A binder for this site has to cover greasy side chains, including leucines, a tryptophan and a phenylalanine, while satisfying the charged groups and exposed backbone that lie among them. The target is an HTH hxlR-type domain-containing protein from Actinomycetota, and the binder is a helical minibinder of 76 residues. All structures and effects described here are computed, not measured.

Target sequence: MAVLGEPWTALILRDLFIGVTRFDALNAHLGVSRKVLTLRLSRLLDDEIVVKRAYAHRPERFDYILTAKGWQLCDILLAISAWGDQWTTSDAGPPALLHHRRCNHLTTAEIRCSHCGEPLHAADTEVTPLR

Starting binder: SVSEKVKELRKKLSEATTAEALANVLREAQQYSKSEEASSEDKKALDELMEQVFEKARELGLSLYFIYYLFAMIPQ

In silico complex, binder last:
């Protein structure tokens, strides 16, 4: 299924992205029933977008942690945010700003060629089908 | 029966025709559902309302715009 096209995926990834990782915290933050949240998290677990990780050992308690696959979906959402900030922003401007910790600047996501590192634009590409 | 707030949100949903308006209805529903004022009946209705918001975004062909607002809007 198109995981990225599910609104629950975007909401859960956003919360995980900003550090809301425990079930009760997600439930409170999203304002959704435990049954609905359990169902949506189980799909992300099955698709290996998140994993459970124990964070306490007295009784065992778990966080939901983004996998490498999950983090790459967040990268795609950052690209969608770059597009939306440019083309869908109302009079109020974009709803949030993205800060790059490494260079300490406000930033936006860009797509680059994996071979030469230059900006990659769809108009500068050709597709060769393999099947 | 459901509160006046839930009835208000249902009306806002019926009137919403943009991805931003739909995302705002969702955000308000989430905020009310988290509040102590929401009864158990309200919370069940709000679960249903959230799914109705998602369906309306799909029906109006707004899915990408809606995903943008869901990810970009950080709740308080």
């Amino acid at each position: 299924m198109a995981v990225l096209g599910e609104p629950w995926t975007a909401l859960i990834l956003r919360d995980l992205f900003i550090g809301v990782t425990r079930f009760d915290a997600l439930n409170a933050h999203l304002g959704v029933s435990r049954k609905v949240l359990t169902l949506r998290l189980s799909r992300l677990l099955d698709d290996e977008i998140v994993v459970k990780r124990a964070y306490a050992h007295r009784p065992e308690r778990f966080d939901y942690i983004l996998t490498a696959k999950g983090w790459q979906l967040c990268d795609i959402l950052l690209a969608i945010s770059a597009w939306g900030d440019q083309w869908t922003t109302s009079d109020a401007g974009p709803p949030a700003l993205l800060h790059h910790r490494r260079c300490n600047h406000l930033t936006t996501a860009e797509i680059r060629c994996s071979h030469c590192g230059e900006p990659l634009h769809a108009a500068d590409t050709e597709v060769t089908p393999l099947r | 029966s459901v509160s006046e707030k839930v009835k208000e949100l249902r009306k806002k949903l019926s009137e919403a025709t943009t991805a931003e308006a739909l995302a705002n209805v969702l955000r308000e529903a989430q905020q009310y559902s988290k509040s102590e004022e929401a009864s158990s009946e309200d919370k069940k209705a709000l679960d249903e309302l959230m799914e109705q918001v998602f369906e309306k975004a799909r029906e109006l062909g707004l899915s990408l715009y809606f995903i943008y607002y869901l990810f970009a809007m950080i709740p308080q």

Each mutant is made from, and compared with, the incumbent, the best design up to that point.

## Mutant 1: Q30H

Gln30, in binder helix 2, rests on target Leu30 and hydrogen-bonds to its backbone. Set against the incumbent, the Q30H mutant is predicted to bind far more weakly and is dropped. No reliable binding mode emerges. The shorter, stiffer histidine may be unable to place a polar group where the glutamine amide reaches.

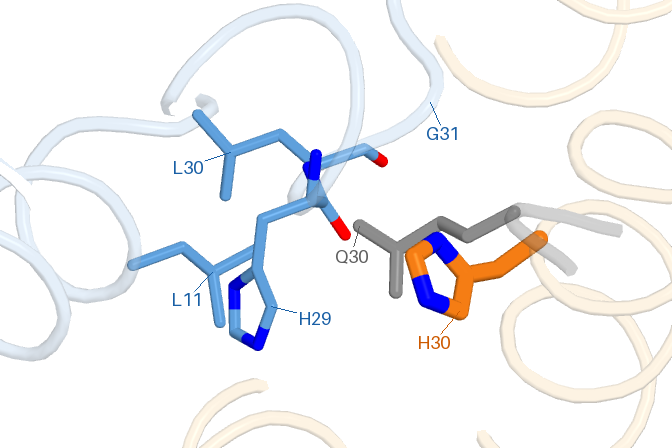
Q30H near target Leu11, His29, Leu30 and Gly31, with the old side chain gray, the new one orange and target residues blue. These views use one predicted model apiece and draw its polar contacts as dashes; some don't hold up in repeat predictions, and the text doesn't count them.

## Mutant 2: L70W

Leu70, in binder helix 4, lies against target Pro7, Ala10 and Leu11, and its backbone hydrogen-bonds to target Arg14. The L70W form is expected to grip the target less tightly and is set aside. Its placement is uncertain, but an indole is plausibly too bulky for a space that suits leucine.

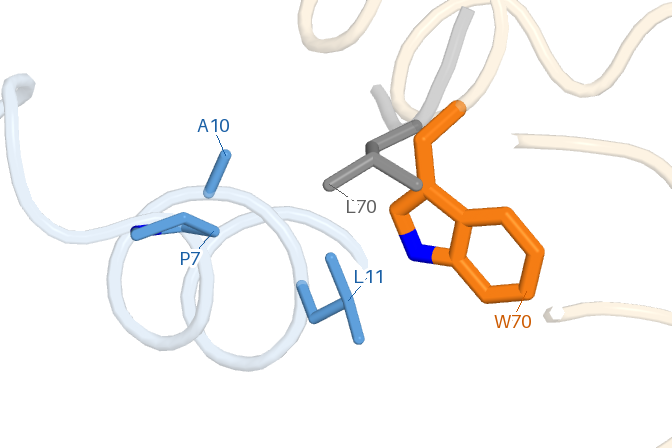
L70W beside target Pro7, Ala10 and Leu11.

## Mutant 3: L26F

Leu26, in binder helix 2, touches target Leu11. With L26F in place, the binder is predicted to bind about as before, and the incumbent stands. Phe26 reaches target Trp8 as well as Leu11, while binder Phe54 loses Leu11. The larger ring seems to redistribute nonpolar contact without a net gain.

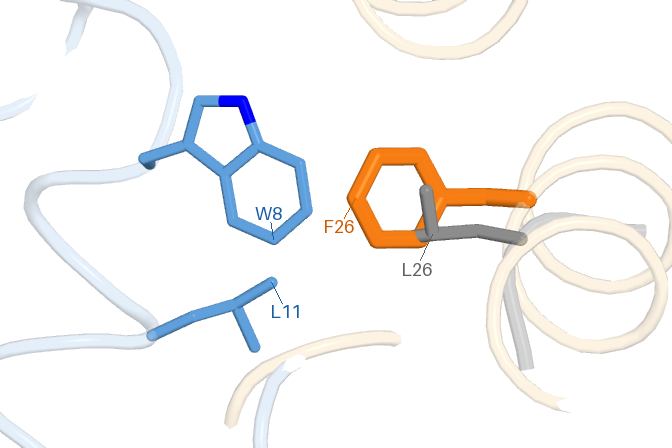
L26F beside target Trp8 and Leu11.

## Mutant 4: F54Y

Phe54, in binder helix 3, covers target Pro7, Trp8 and Leu11. F54Y seems not to matter for predicted binding and is not retained. Tyr54 keeps Pro7 and Trp8, gives up Leu11 and hydrogen-bonds to the Trp8 backbone. The polar gain may roughly offset the lost packing.

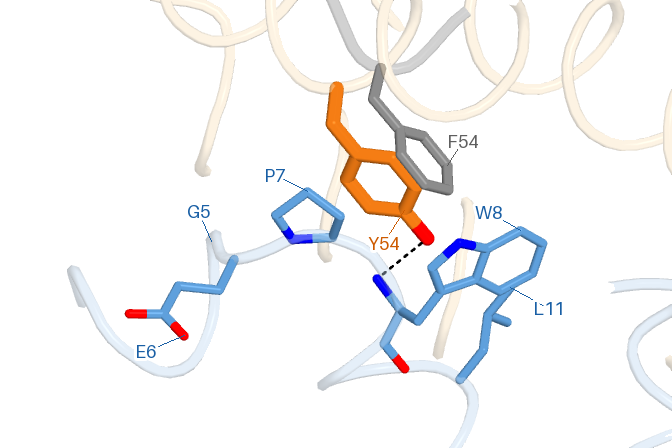
F54Y with target Pro7, Trp8, Leu11 and their neighbors.

## Mutant 5: E20R, E51R, F54D, I74K

Binder Glu20 grazes target Ser90, and binder Glu51 hydrogen-bonds to target Trp8 and forms a salt bridge with Arg40. Binder Phe54 covers the patch around target Trp8, and binder Ile74, in the terminal loop, lies on target Arg14 and Ile18. Compared with the incumbent, this mutant is predicted to bind more weakly and is discarded.

Neither new arginine holds a stable contact, Asp54 keeps only target Pro7, and Lys74 just brushes Arg14. Losing the salt bridge and replacing nonpolar groups with charges could both contribute, but their effects cannot be separated.

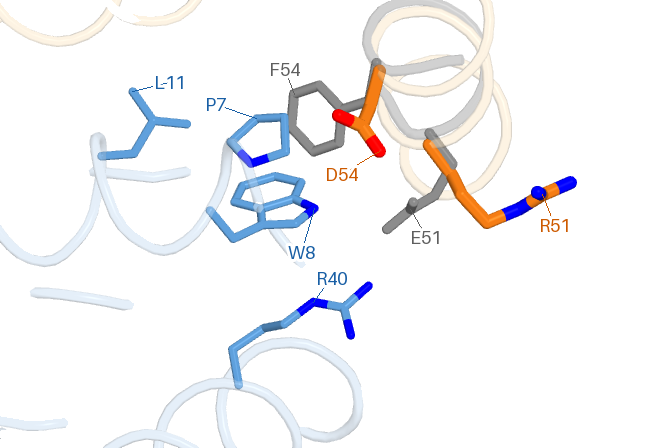
F54D and E51R with target Pro7, Trp8, Leu11 and Arg40.

## Mutant 6: F54A

This mutation removes the binder ring that spans target Pro7, Trp8 and Leu11. The F54A form is computed to hold the target far less tightly and is dropped. It has no dependable bound arrangement, probably because a methyl group leaves the patch uncovered. Ring loss alone does not explain the size of the effect, since the mutant containing Asp54 suffers less.

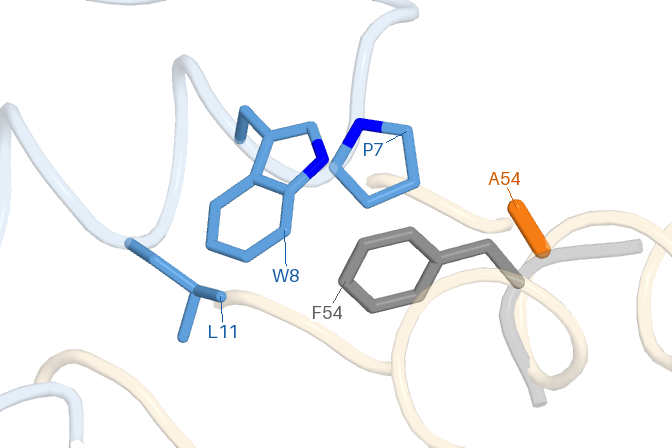
F54A laid onto the incumbent's pose, with target Pro7, Trp8 and Leu11.

## Mutant 7: L26H, D47S, F54I, L70T

Binder Leu26, Phe54 and Leu70 converge on target Leu11, while Asp47, in binder helix 3, hydrogen-bonds to the side chain and backbone of target Ser33. Once these mutations are introduced, predicted binding is much looser, so the incumbent remains. The complex cannot be modelled with confidence. Erosion of the nonpolar cluster is a reasonable guess, though no single mutation can be blamed.

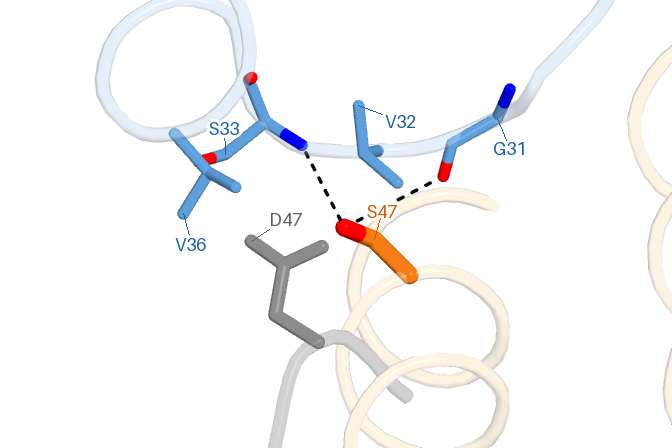
D47S with target Gly31, Val32, Ser33 and Val36.

## Mutant 8: P75H

Pro75, in the binder's terminal loop, sits against target Arg14 and His29. P75H seems to hurt predicted binding greatly and is not kept. No trustworthy contacts can be assigned. Proline restricts its own backbone, so it may hold the loop in a shape that fits the target.

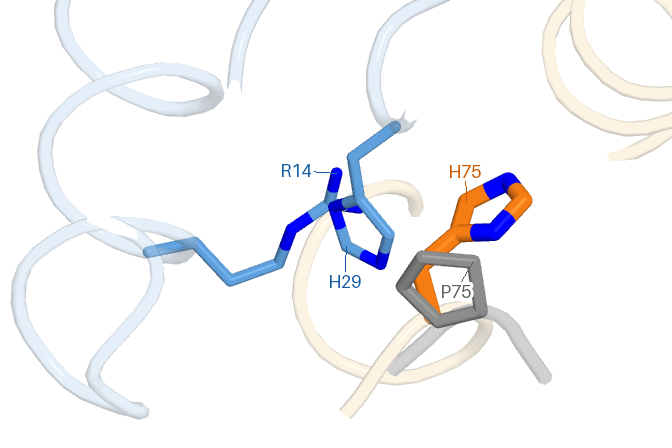
P75H laid onto the incumbent's pose, with target Arg14 and His29.

## Mutant 9: L70R

Arginine replaces the binder leucine that meets target Pro7, Ala10 and Leu11 and, through its backbone, Arg14. Relative to the incumbent, the L70R mutant is predicted to bind more weakly and is dropped. Arg70 touches only Leu11, and the backbone hydrogen bond is gone. Taken with L70W, this suggests a site suited to a nonpolar side chain of moderate size.

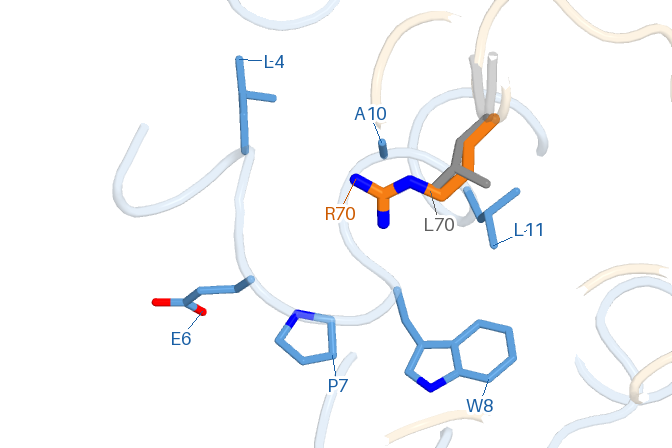
L70R with target residues including Pro7, Ala10 and Leu11.

## Mutant 10: S63G

Ser63, in the loop before binder helix 4, has no persistent contact with the target. The S63G form is predicted to grip more tightly and becomes the incumbent. Gly63 makes no lasting contact either. Elsewhere, binder Gln30 and Met50 gain target Trp8, while binder Leu26 and Phe54 lose target Leu11. These exchanges do not clearly explain the gain, although glycine's backbone freedom may let the helices settle more comfortably.

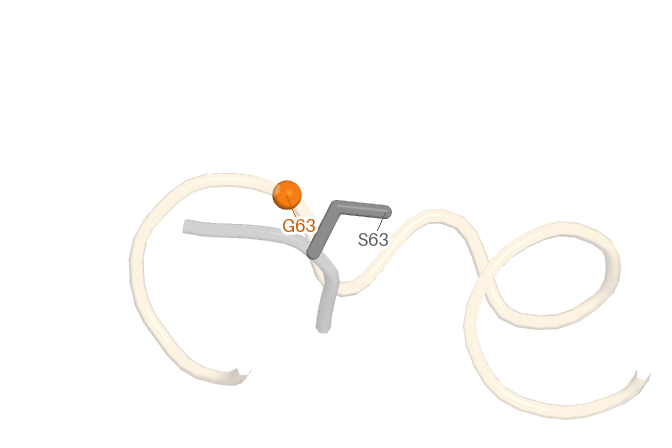
S63G, with no target residue near enough to be drawn.

## Mutant 11: Y68H

Tyr68, in binder helix 4, lies along target Ser81, Gly84 and Asp85 and hydrogen-bonds to Asp85. With Y68H added, the binder is expected to bind far more loosely, and the mutation is rejected. His68 keeps those neighbors and touches target Pro95, but lacks the hydrogen bond. The reach of the tyrosine hydroxyl to the carboxylate therefore appears important.

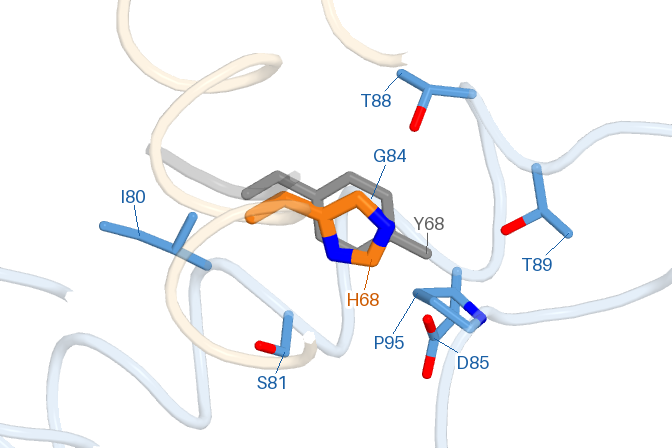
Y68H with target residues including Ser81, Gly84, Asp85 and Pro95.

## Mutant 12: D47E

Binder Asp47 hydrogen-bonds to both the side chain and the backbone of target Ser33. D47E appears to make little difference to computed binding, and the incumbent is unchanged. Glu47 still touches that serine but makes neither bond. Those bonds may be worth little in competition with water, or new packing elsewhere, such as binder Phe71 on target Phe17, may compensate.

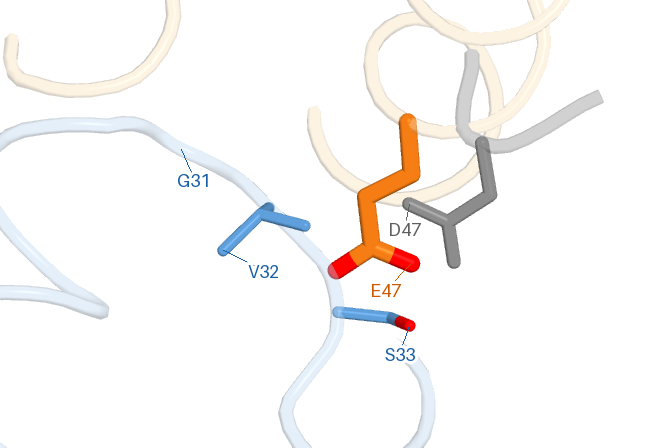
D47E beside target Gly31, Val32 and Ser33.

## Mutant 13: L26I, M50N, F54I, I67W

Binder Met50 and Phe54 rest on target Trp8, which binder Leu26 only skims. Ile67, in binder helix 4, meets target Met1, Leu4 and Ile80. Against the incumbent, this mutant is predicted to bind far more weakly and is discarded. Its position on the target is unresolved. Poorer coverage of Trp8 and crowding by binder Trp67 are both possible causes, and neither is tested alone.

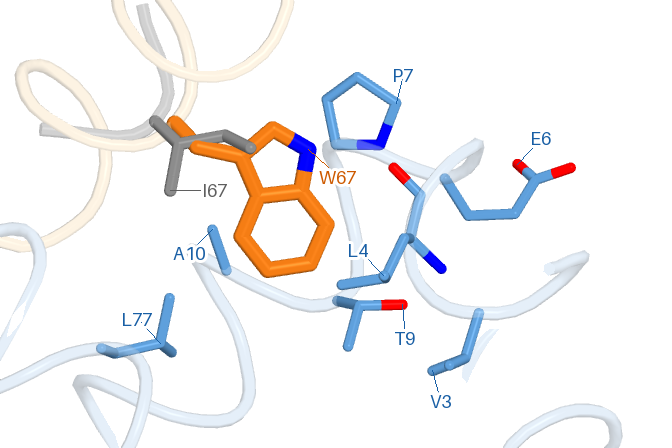
I67W with target residues including Leu4, Pro7, Ala10 and Leu77.

## Mutant 14: K34A, D47E, M50Y, L64I

Lys34, in binder helix 2, touches target His29 and Gly31 and hydrogen-bonds to the His29 backbone. Binder Asp47 bonds to target Ser33, binder Met50 rests on target Trp8, and binder Leu64 meets target Met1 and Ile80. The form carrying all four mutations is predicted to grip more tightly and becomes the incumbent, with S63G retained.

Tyr50 spans target Trp8 and Gly31, and Ile64 lies on target Ile80 and Trp83. Ala34 and Glu47 give up their predecessors' hydrogen bonds, and binder Glu51 loses its salt bridge, but binder Leu26 and Phe54 regain target Leu11. Better nonpolar packing may outweigh the polar losses. D47E alone is about neutral, and the credit cannot be assigned to any one mutation.

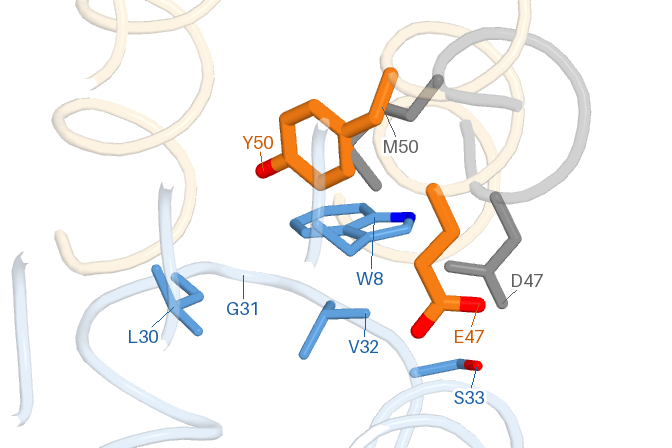
M50Y and D47E with target Trp8 and the stretch from Leu30 to Ser33.

## Mutant 15: S33N, F71V, M73L, P75S

Binder Ser33 grazes target Gly31, and Phe71, in binder helix 4, sits among target Arg14, Phe17 and Leu77. Binder Met73 touches target Pro95 and bonds through its backbone to Arg14, while binder Pro75 engages target His29. With these mutations installed, modelled binding is far looser, and none is kept.

Asn33 remains marginal, Val71 reaches only Leu77, Leu73 keeps the backbone bond but loses Pro95, and Ser75 has no stable partner. The loss probably reflects thinner packing across the binder's C-terminal region, in unknown shares.

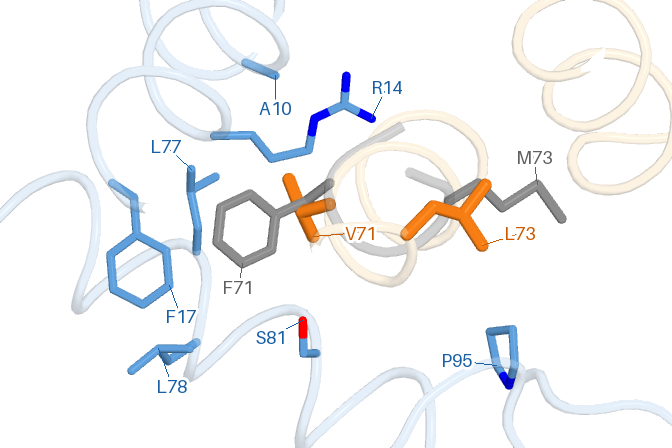
F71V and M73L with target residues including Arg14, Phe17, Leu77 and Pro95.

## Mutant 16: A72T

Ala72, at the end of binder helix 4, touches target Pro95. A72T seems to help predicted binding and is carried into the new incumbent. Thr72 keeps the contact, and binder Tyr69 now reaches Pro95 too. The somewhat larger side chain may give a snugger fit around this target loop.

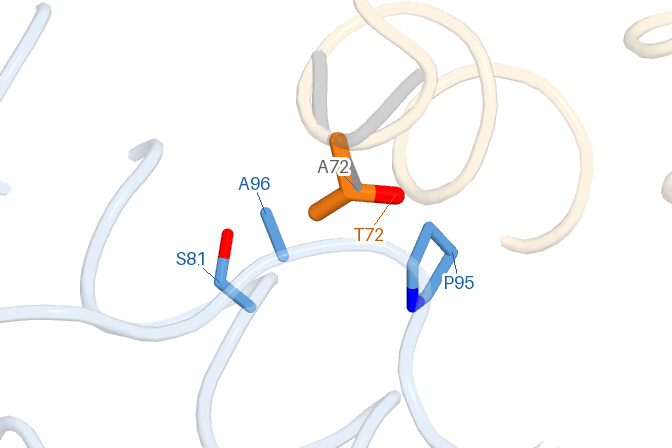
A72T beside target Ser81, Pro95 and Ala96.

## Mutant 17: Q30T

Binder Gln30 still rests on target Leu30 and hydrogen-bonds to its backbone. Next to the incumbent, the Q30T mutant is predicted to bind far more weakly and is dropped. Thr30 touches target Trp8 and Leu30 but lacks the bond. New hydrogen bonds form elsewhere to the backbone of target Gly31 and Ser33, while binder Glu51 loses its bond to Trp8 and packing on target Leu11 thins. As with Q30H, the likely lesson is that glutamine's length and amide are hard to replace here.

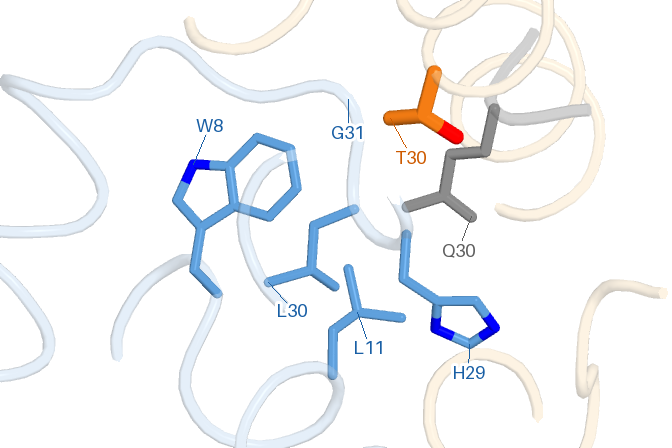
Q30T with target Trp8, Leu11, His29, Leu30 and Gly31.

## The final design

The best design carries K34A, D47E, M50Y, S63G, L64I and A72T. It is predicted to bind far more tightly than the starting binder, and its interface is modelled with confidence.

Final binder: SVSEKVKELRKKLSEATTAEALANVLREAQQYSASEEASSEDKKALEELYEQVFEKARELGLGIYFIYYLFTMIPQ

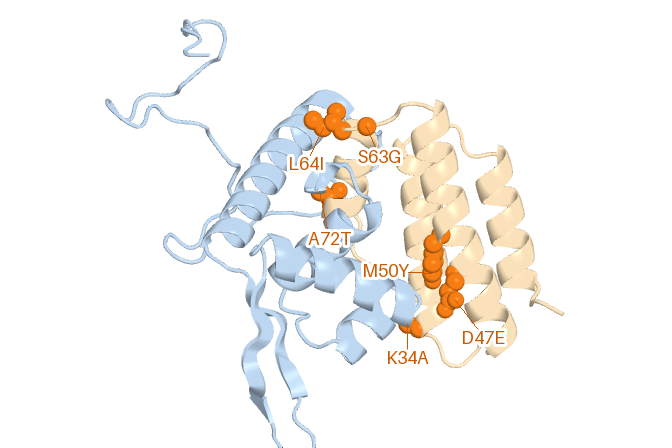
The final complex, with the target pale blue, the binder pale orange and side chains that differ from the start as orange spheres.

## What the target asks of a binder

The predictions favor nonpolar cover over target Pro7, Trp8 and Leu11, supplied by leucine at binder position 70, phenylalanine or tyrosine at 54, and leucine or phenylalanine at 26. They also favor polar groups with enough reach: binder Gln30 to the backbone of target Leu30, and binder Tyr68 to target Asp85. The hydrogen bonds from binder position 47 appear dispensable.

Elsewhere in the binder, they favor glycine in the loop at 63, threonine at 72 against target Pro95, and proline at 75 against target His29. Binder Tyr50, Ile64, Phe71, Met73 and Ile74 extend the packing, although their support comes only from combined mutations. The changes to avoid, by these predictions, are bulk or charge at 70, loss of the ring at 54, histidine or threonine at 30, and histidine at 68 or 75.